Student: The target is a zinc ribbon domain-containing protein from Gorillibacterium: MMTSEMTICQSCAMPLTTPETFGTNADGSKNEEYCTYCMQDGIFLDDCSMEKQIEDCIPHVSNNNPYPDAGAARTAMHEIFPKLKRWSKER

The starting nanobody, numbered sequentially, is: QVQLQESGGGLVQPGGSLRLSCAASGFTSSIIALRWYRQAPGEEREFVAFIRGRSGSTNYADSVKGRFTISRDNGKNTLYLQMNSLKPEDTAVYFCVAAGRFRPTSWGQGTQVTVSS

Predicted structure:
């Protein structure tokens, strides 16, 4: 479960499991790197900081889905997000 | 849930101008980006213009750059599209579109713009 083979959104770590979860490129084709909530028309929908995006995600991954609470979710995402393509290129 | 209502469409001669409005209501605080799309008869929907809710940064389709301006009124939850130097090719139904974080995209019903002599 530490493998990088699982397909996840490179902005918010959401699993990319079906075509409905994929974002879209500028030409309308499916983007397989970013989810529909992060990228449409080849454009990131929000230009917020990594930290702000983590905070926005917390309610959606807490309550044992998969993290037990907000503190656990925050800790895990601060370990994950810096490795994602969107956030890792400029330290 | 966000409700969107477009207005300002109509018939205009080539070279003319129109200003479209889009009123947003409901969970408007959840909106992170606002967009205009258009669809001509027999064509697929086409991206026109984009504005981000936080930064206000904008992006335009190449076909409308320099002629169209997207903007919003922060106090009225209203999105605008100023369309200048209109061409027959701009004839379409124009849709206002709102995106929120982890929420389904919301679409208005559309407003018809017809550019014809």
């Amino acid at each position: 479960m530490m493998t990088s083979e699982m397909t996840i959104c490179q902005s918010c770590a959401m699993p990319l499991t079906t075509p409905e979860t994929f974002g879209t490129n500028a030409d309308g084709s499916k983007n397989e790197e970013y989810c529909t909530y992060c990228m449409q028309d080849g454009i990131f929908l929000d230009d917020c900081s990594m930290e702000k995006q983590i905070e926005d995600c917390i309610p959606h991954v807490s309550n044992n889905n998969p993290y037990p609470d907000a503190g656990a979710a925050r800790t895990a995402m601060h370990e994950i997000f810096p490795k994602l393509k969107r956030w890792s290129k400029e330290r | 849930q966000v409700q969107l209502q477009e207005s300002g469409g109509g018939l205009v001669q080539p070279g003319g101008s129109l200003r479209l409005s889009c009123a947003a209501s409901g969970f408007t605080s959840s909106i992170i980006a606002l967009r205009w799309y258009r669809q001509a008869p027999g064509e697929e929907r086409e991206f026109v213009a984009f504005i981000r809710g936080r930064s206000g940064s904008t992006n335009y389709a190449d076909s409308v750059k320099g002629r169209f301006t997207i903007s919003r009124d922060n106090g009225k939850n209203t999105l605008y599209l100023q369309m200048n130097s209109l061409k027959p090719e701009d004839t379409a139904v124009y849709f206002c579109v709102a995106a929120g974080r982890f929420r389904p995209t919301s679409w208005g019903q559309g407003t018809q713009v017809t550019v014809s002599s």

All structures and outcomes here come from a prediction model and may not match real binding.

How does p.Arg52Asn/p.Ser57Thr fare?

Tutor: It is predicted to bind worse. The binder's Arg52, in CDR2, hydrogen-bonds to the backbone of target Phe44 and lies against Leu45, Asp46 and Asp47, while its Ser57 only grazes Asp47. The candidate has no reliable pose, so its contacts are unknown.

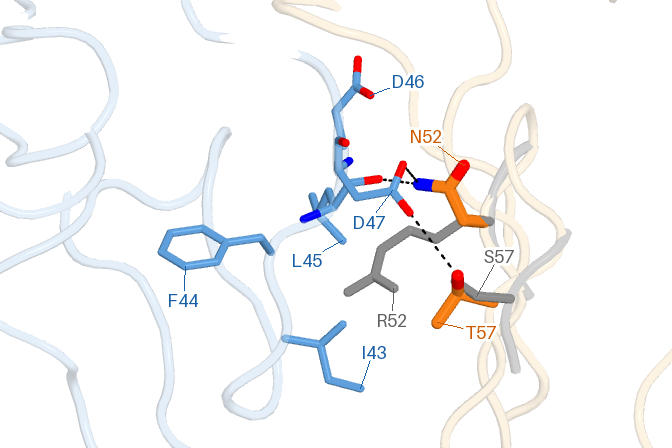
The p.Arg52Asn/p.Ser57Thr site by target Ile43 to Asp47, with old side chains gray, new ones orange and target residues blue. These views use one predicted model apiece and draw its polar contacts as dashes; some don't hold up in repeat predictions, and the text doesn't count them.

Student: And p.Ile32Tyr/p.Ser57Tyr?

Tutor: The calculation disfavors it. Ile32 in CDR1 originally rests on target Leu45. The bulky tyrosines may crowd the interface, but without a trustworthy pose neither can be singled out.

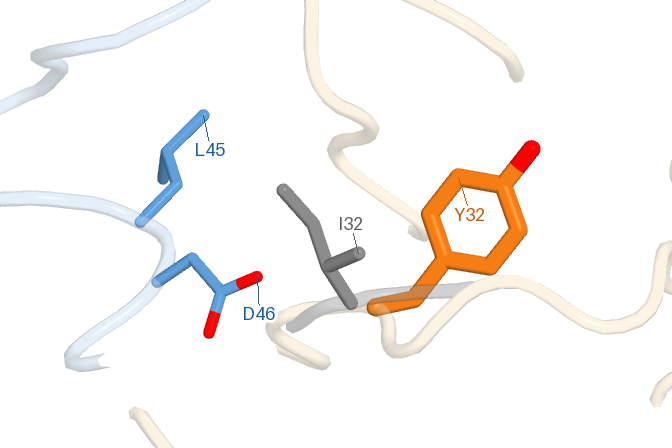
The p.Ile32Tyr mutation, overlaid on the earlier pose, near target Leu45 and Asp46.

Student: What about p.Arg52Asp/p.Phe102Ile?

Tutor: Predicted affinity is lower, and the pose is again uncertain. Aspartate would bring negative charge toward target Asp46 and Asp47. Isoleucine removes the CDR3 ring that meets target Cys12, Tyr37, Cys57 and His60. Either could hurt.

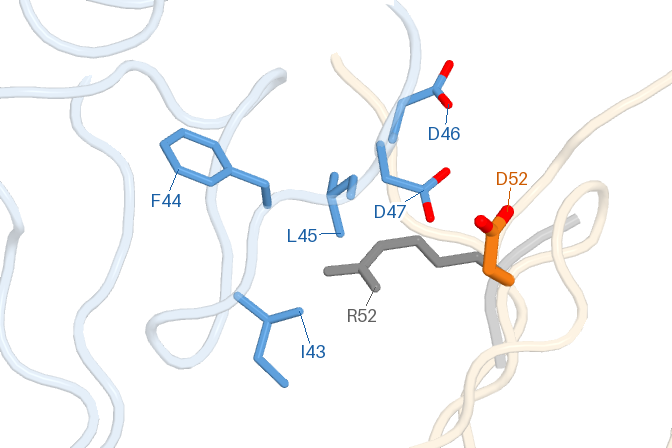
The p.Arg52Asp mutation, overlaid on the earlier pose, beside target Ile43 to Asp47.

Student: What does p.Ile32Leu/p.Arg35Lys do?

Tutor: It is predicted to bind better and becomes the running best. Leu32 still meets target Leu45. Lys35, also in CDR1, keeps arginine's hydrogen bond to target Gln40 and salt bridge with Asp41, though not its packing on Gln40. Such similar contacts don't explain the gain.

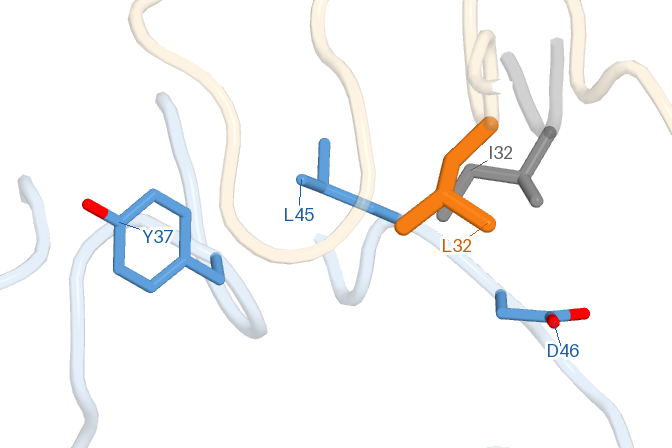
The p.Ile32Leu mutation near target Tyr37, Leu45 and Asp46.

Student: And p.Arg52Asn alone?

Tutor: It is disfavored by the calculation. In the running best, Arg52 also forms a salt bridge with target Asp47. Asparagine gives up arginine's contacts for a hydrogen bond to the target's Leu45 backbone, probably lacking the reach and charge this acidic loop suits.

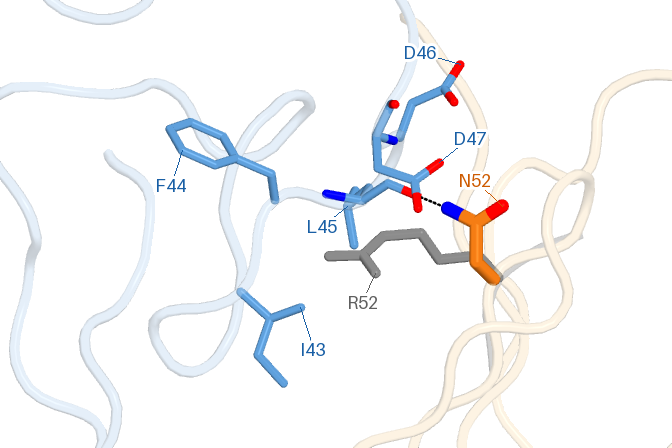
The p.Arg52Asn mutation beside target Ile43 to Asp47.

Student: How about p.Phe50Tyr/p.Arg52Gly?

Tutor: Predicted affinity is far lower, with no dependable pose. Phe50 in CDR2 covers target Ile43 and Leu45, so tyrosine adds a hydroxyl by a hydrophobic patch, while glycine removes the arginine side chain entirely. Their effects can't be separated.

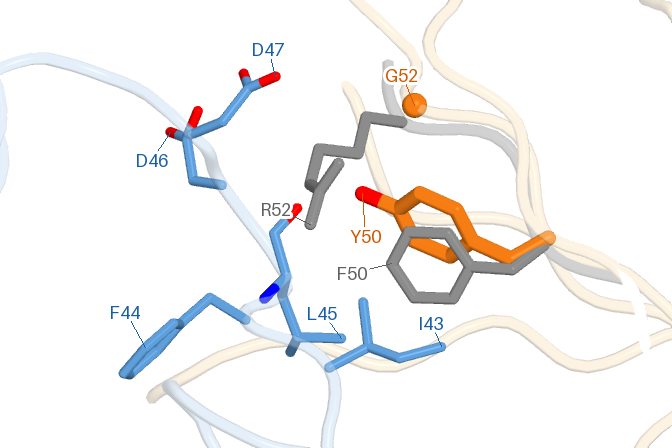
The p.Phe50Tyr/p.Arg52Gly mutations, overlaid on the earlier pose, by target Ile43 to Asp47.

Student: What happens with p.Arg52Lys?

Tutor: Predicted affinity is about unchanged. Lysine keeps the bond to the target's Phe44 backbone, the packing on Leu45 and Asp47, and the salt bridge, suggesting that length and positive charge are what matter. The running best retains arginine.

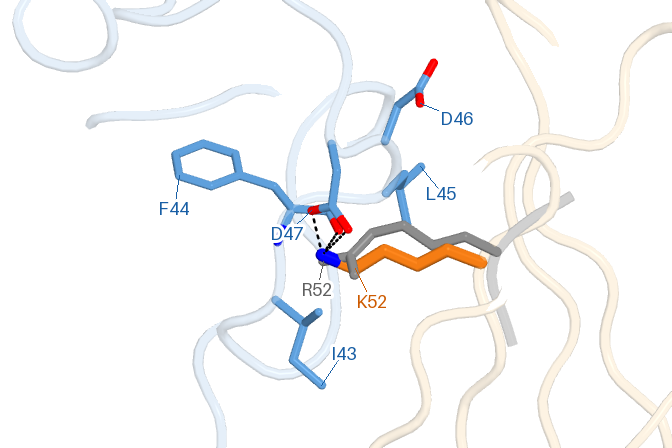
The p.Arg52Lys mutation beside target Ile43 to Asp47.

Student: And p.Ser55Tyr/p.Thr105Arg?

Tutor: This candidate is predicted to bind worse. Ser55 in CDR2 hydrogen-bonds to target Asp47, and Thr105 in CDR3 to target Gln40. Both larger replacements merely lean on those partners, and the binder's Arg52 loses its salt bridge. Losing these polar contacts plausibly costs more than the bulk returns.

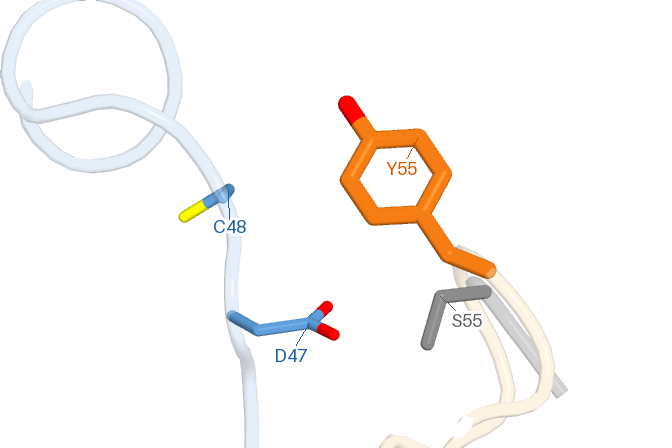
The p.Ser55Tyr mutation near target Asp47 and Cys48.

Student: What about p.Ser57Thr/p.Thr105Asn?

Tutor: The calculation favors it, and both mutations join the running best. Asn105 preserves the hydrogen bond to target Gln40. Thr57 only brushes target Asp47, to which Ser57 hydrogen-bonds in the previous running best. The contacts leave the improvement unexplained.

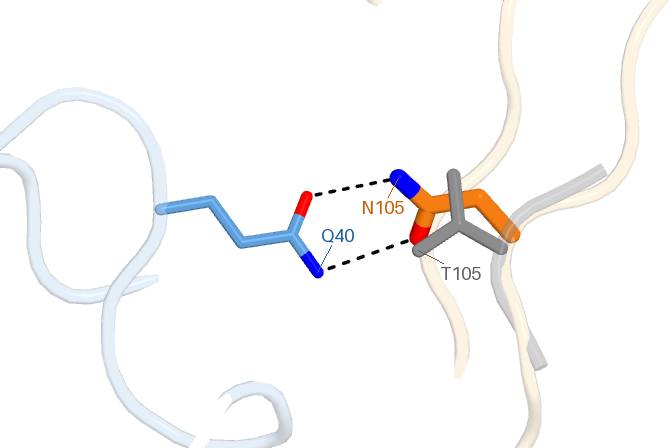
The p.Thr105Asn mutation beside target Gln40.

Student: How does p.Leu32Phe/p.Phe102Thr do?

Tutor: It is predicted to bind far worse. Phe32 touches target Leu45 and Asp46, as leucine does. Thr102 reaches only target His60, whereas the ring also covers Tyr37 and Cys57. That lost hydrophobic contact is the likelier cause, though neither mutation is tested alone.

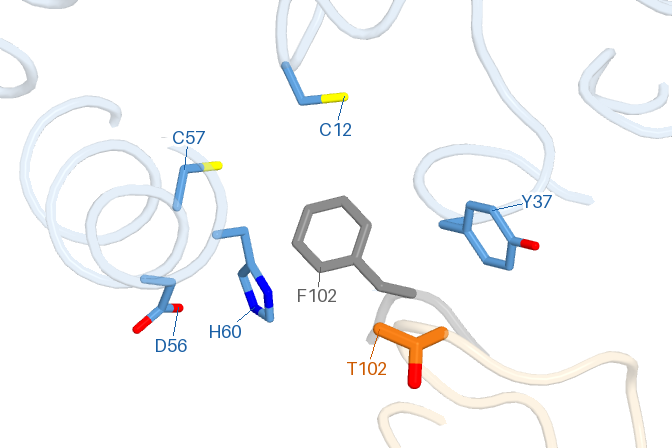
The p.Phe102Thr mutation among target Cys12, Tyr37, Asp56, Cys57 and His60.

Student: And p.Ser55Gln?

Tutor: The calculation strongly disfavors it. Glutamine loses serine's hydrogen bond to target Asp47 and finds no stable partner. The binder's Arg52 shifts its packing from Asp46 and Asp47 to Ile43, and its Arg54 loses a salt bridge with Asp46. The longer side chain seems to unsettle CDR2.

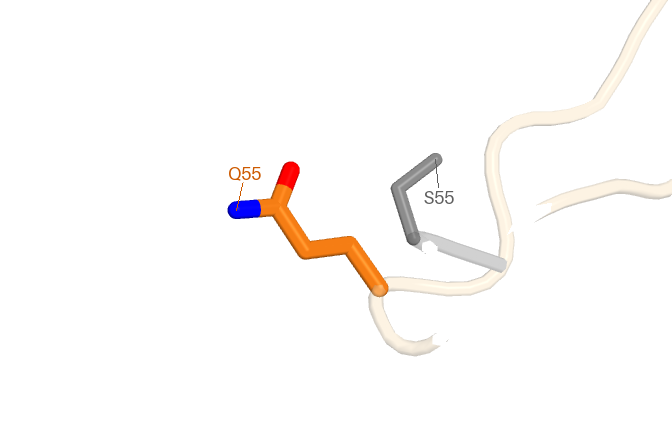
The p.Ser55Gln site, with the old binder overlaid on the new pose and no target residue near enough to draw.

Student: What of p.Asn59Phe/p.Arg103Tyr?

Tutor: It is predicted to bind about equally well and isn't kept. Position 59 in CDR2 rests on target Ile43 either way, and position 103 in CDR3 still only skims target Tyr37.

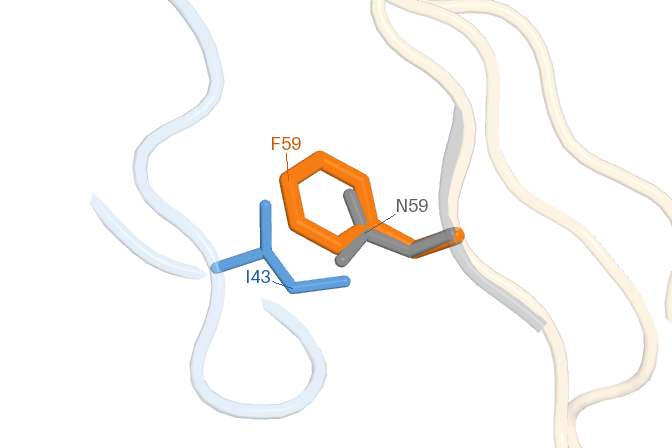
The p.Asn59Phe mutation beside target Ile43.

Student: And p.Asn105His?

Tutor: Predicted affinity is much lower. Histidine sits against target Gln40 without asparagine's hydrogen bond, and extra packing by the binder's Arg101 and Phe102 doesn't compensate. That bond appears important: threonine and asparagine make it, while arginine and histidine don't.

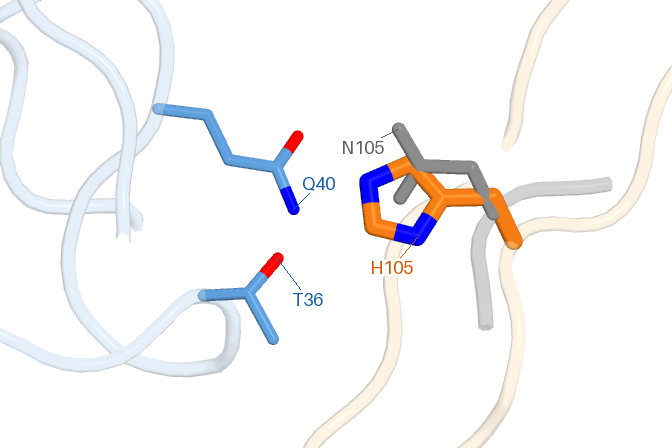
The p.Asn105His mutation near target Thr36 and Gln40.

Student: What does p.Asn59Ile do?

Tutor: The calculation is essentially indifferent, so Asn59 stays. Isoleucine likewise touches target Ile43, and the binder's Phe47 gains contact there too. Added hydrophobicity at position 59 seems to earn nothing.

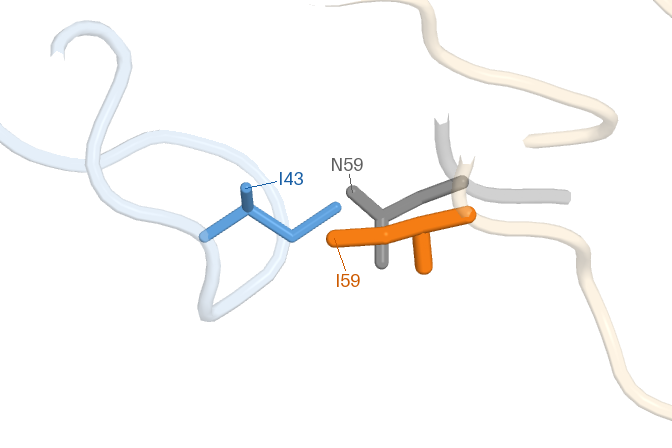
The p.Asn59Ile mutation beside target Ile43.

Student: How about p.Arg54Asn/p.Ser55Asn?

Tutor: Predicted affinity is lower. Both asparagines hydrogen-bond to target Asp47, but Arg54's salt bridges with target Asp46 and Asp56 disappear. They probably outweigh its unfavorable closeness to the target's Lys52, although Asn55 may share the blame.

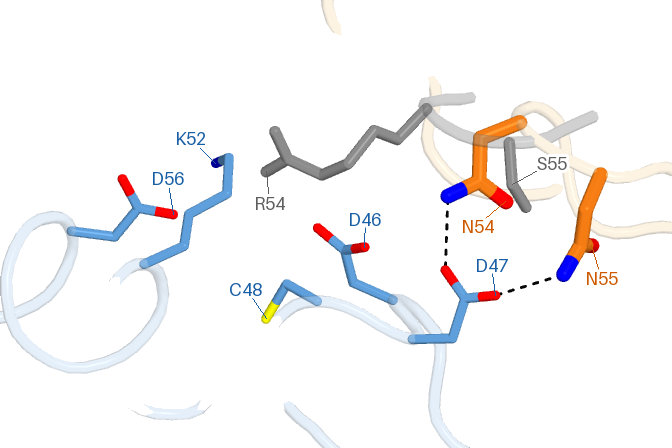
The p.Arg54Asn/p.Ser55Asn mutations near target Asp46, Asp47, Lys52 and Asp56.

Student: And p.Phe50Leu?

Tutor: It is favored by the calculation and becomes the running best. Leucine scarcely reaches target Ile43 and Leu45, which the ring covers. However, the binder's framework Tyr37 and Phe47 gain packing on target Asp41 and Ile43, respectively, and its Thr57 hydrogen-bonds to Asp47, although Arg52 loses its salt bridge. The smaller side chain may let its neighbors settle closer.

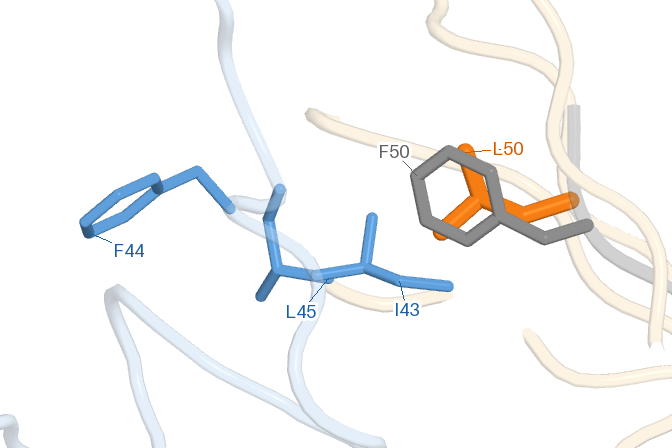
The p.Phe50Leu mutation near target Ile43, Phe44 and Leu45.

Student: Which design is best overall?

Tutor: The one carrying p.Ile32Leu/p.Arg35Lys/p.Phe50Leu/p.Ser57Thr/p.Thr105Asn. It is predicted to bind far better than the start, with moderate confidence in its interface.

Its sequence is: QVQLQESGGGLVQPGGSLRLSCAASGFTSSILALKWYRQAPGEEREFVALIRGRSGTTNYADSVKGRFTISRDNGKNTLYLQMNSLKPEDTAVYFCVAAGRFRPNSWGQGTQVTVSS

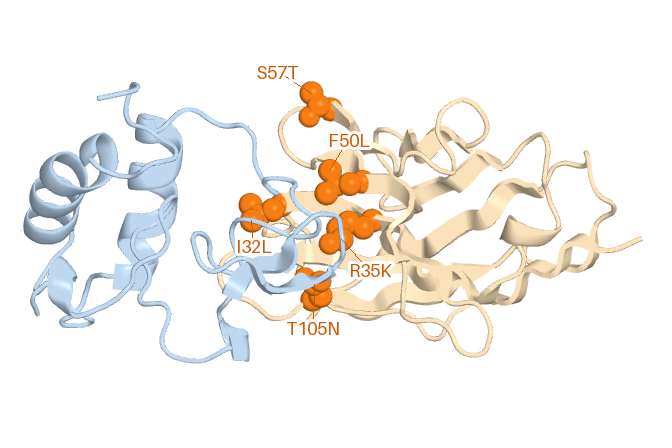
The final complex, with the target pale blue, the binder pale orange and side chains that differ from the start as orange spheres.

Student: So what does this target want from a binder?

Tutor: The predictions favor long, positive side chains facing its acidic residues: Lys35 at target Asp41, arginine or lysine at binder position 52 along Phe44 to Asp47, and Arg54 and the unmutated Arg101 at Asp46 and Asp56. They also favor compact hydrogen-bonding residues, with Ser55 and Thr57 at target Asp47 and Asn105 at Gln40.

For hydrophobic contact, the favored design has Leu32 on target Leu45, Phe47 on Ile43, leucine at position 50, and Phe102 against target Cys12, Tyr37, Cys57 and His60. Binder position 59 is tolerant.

The predictions argue against removing the positive charge at binder position 52 or enlarging positions 55 and 105 at the expense of their hydrogen bonds. On evidence from paired mutations only, they also discourage neutralizing Arg54 or shrinking Phe102.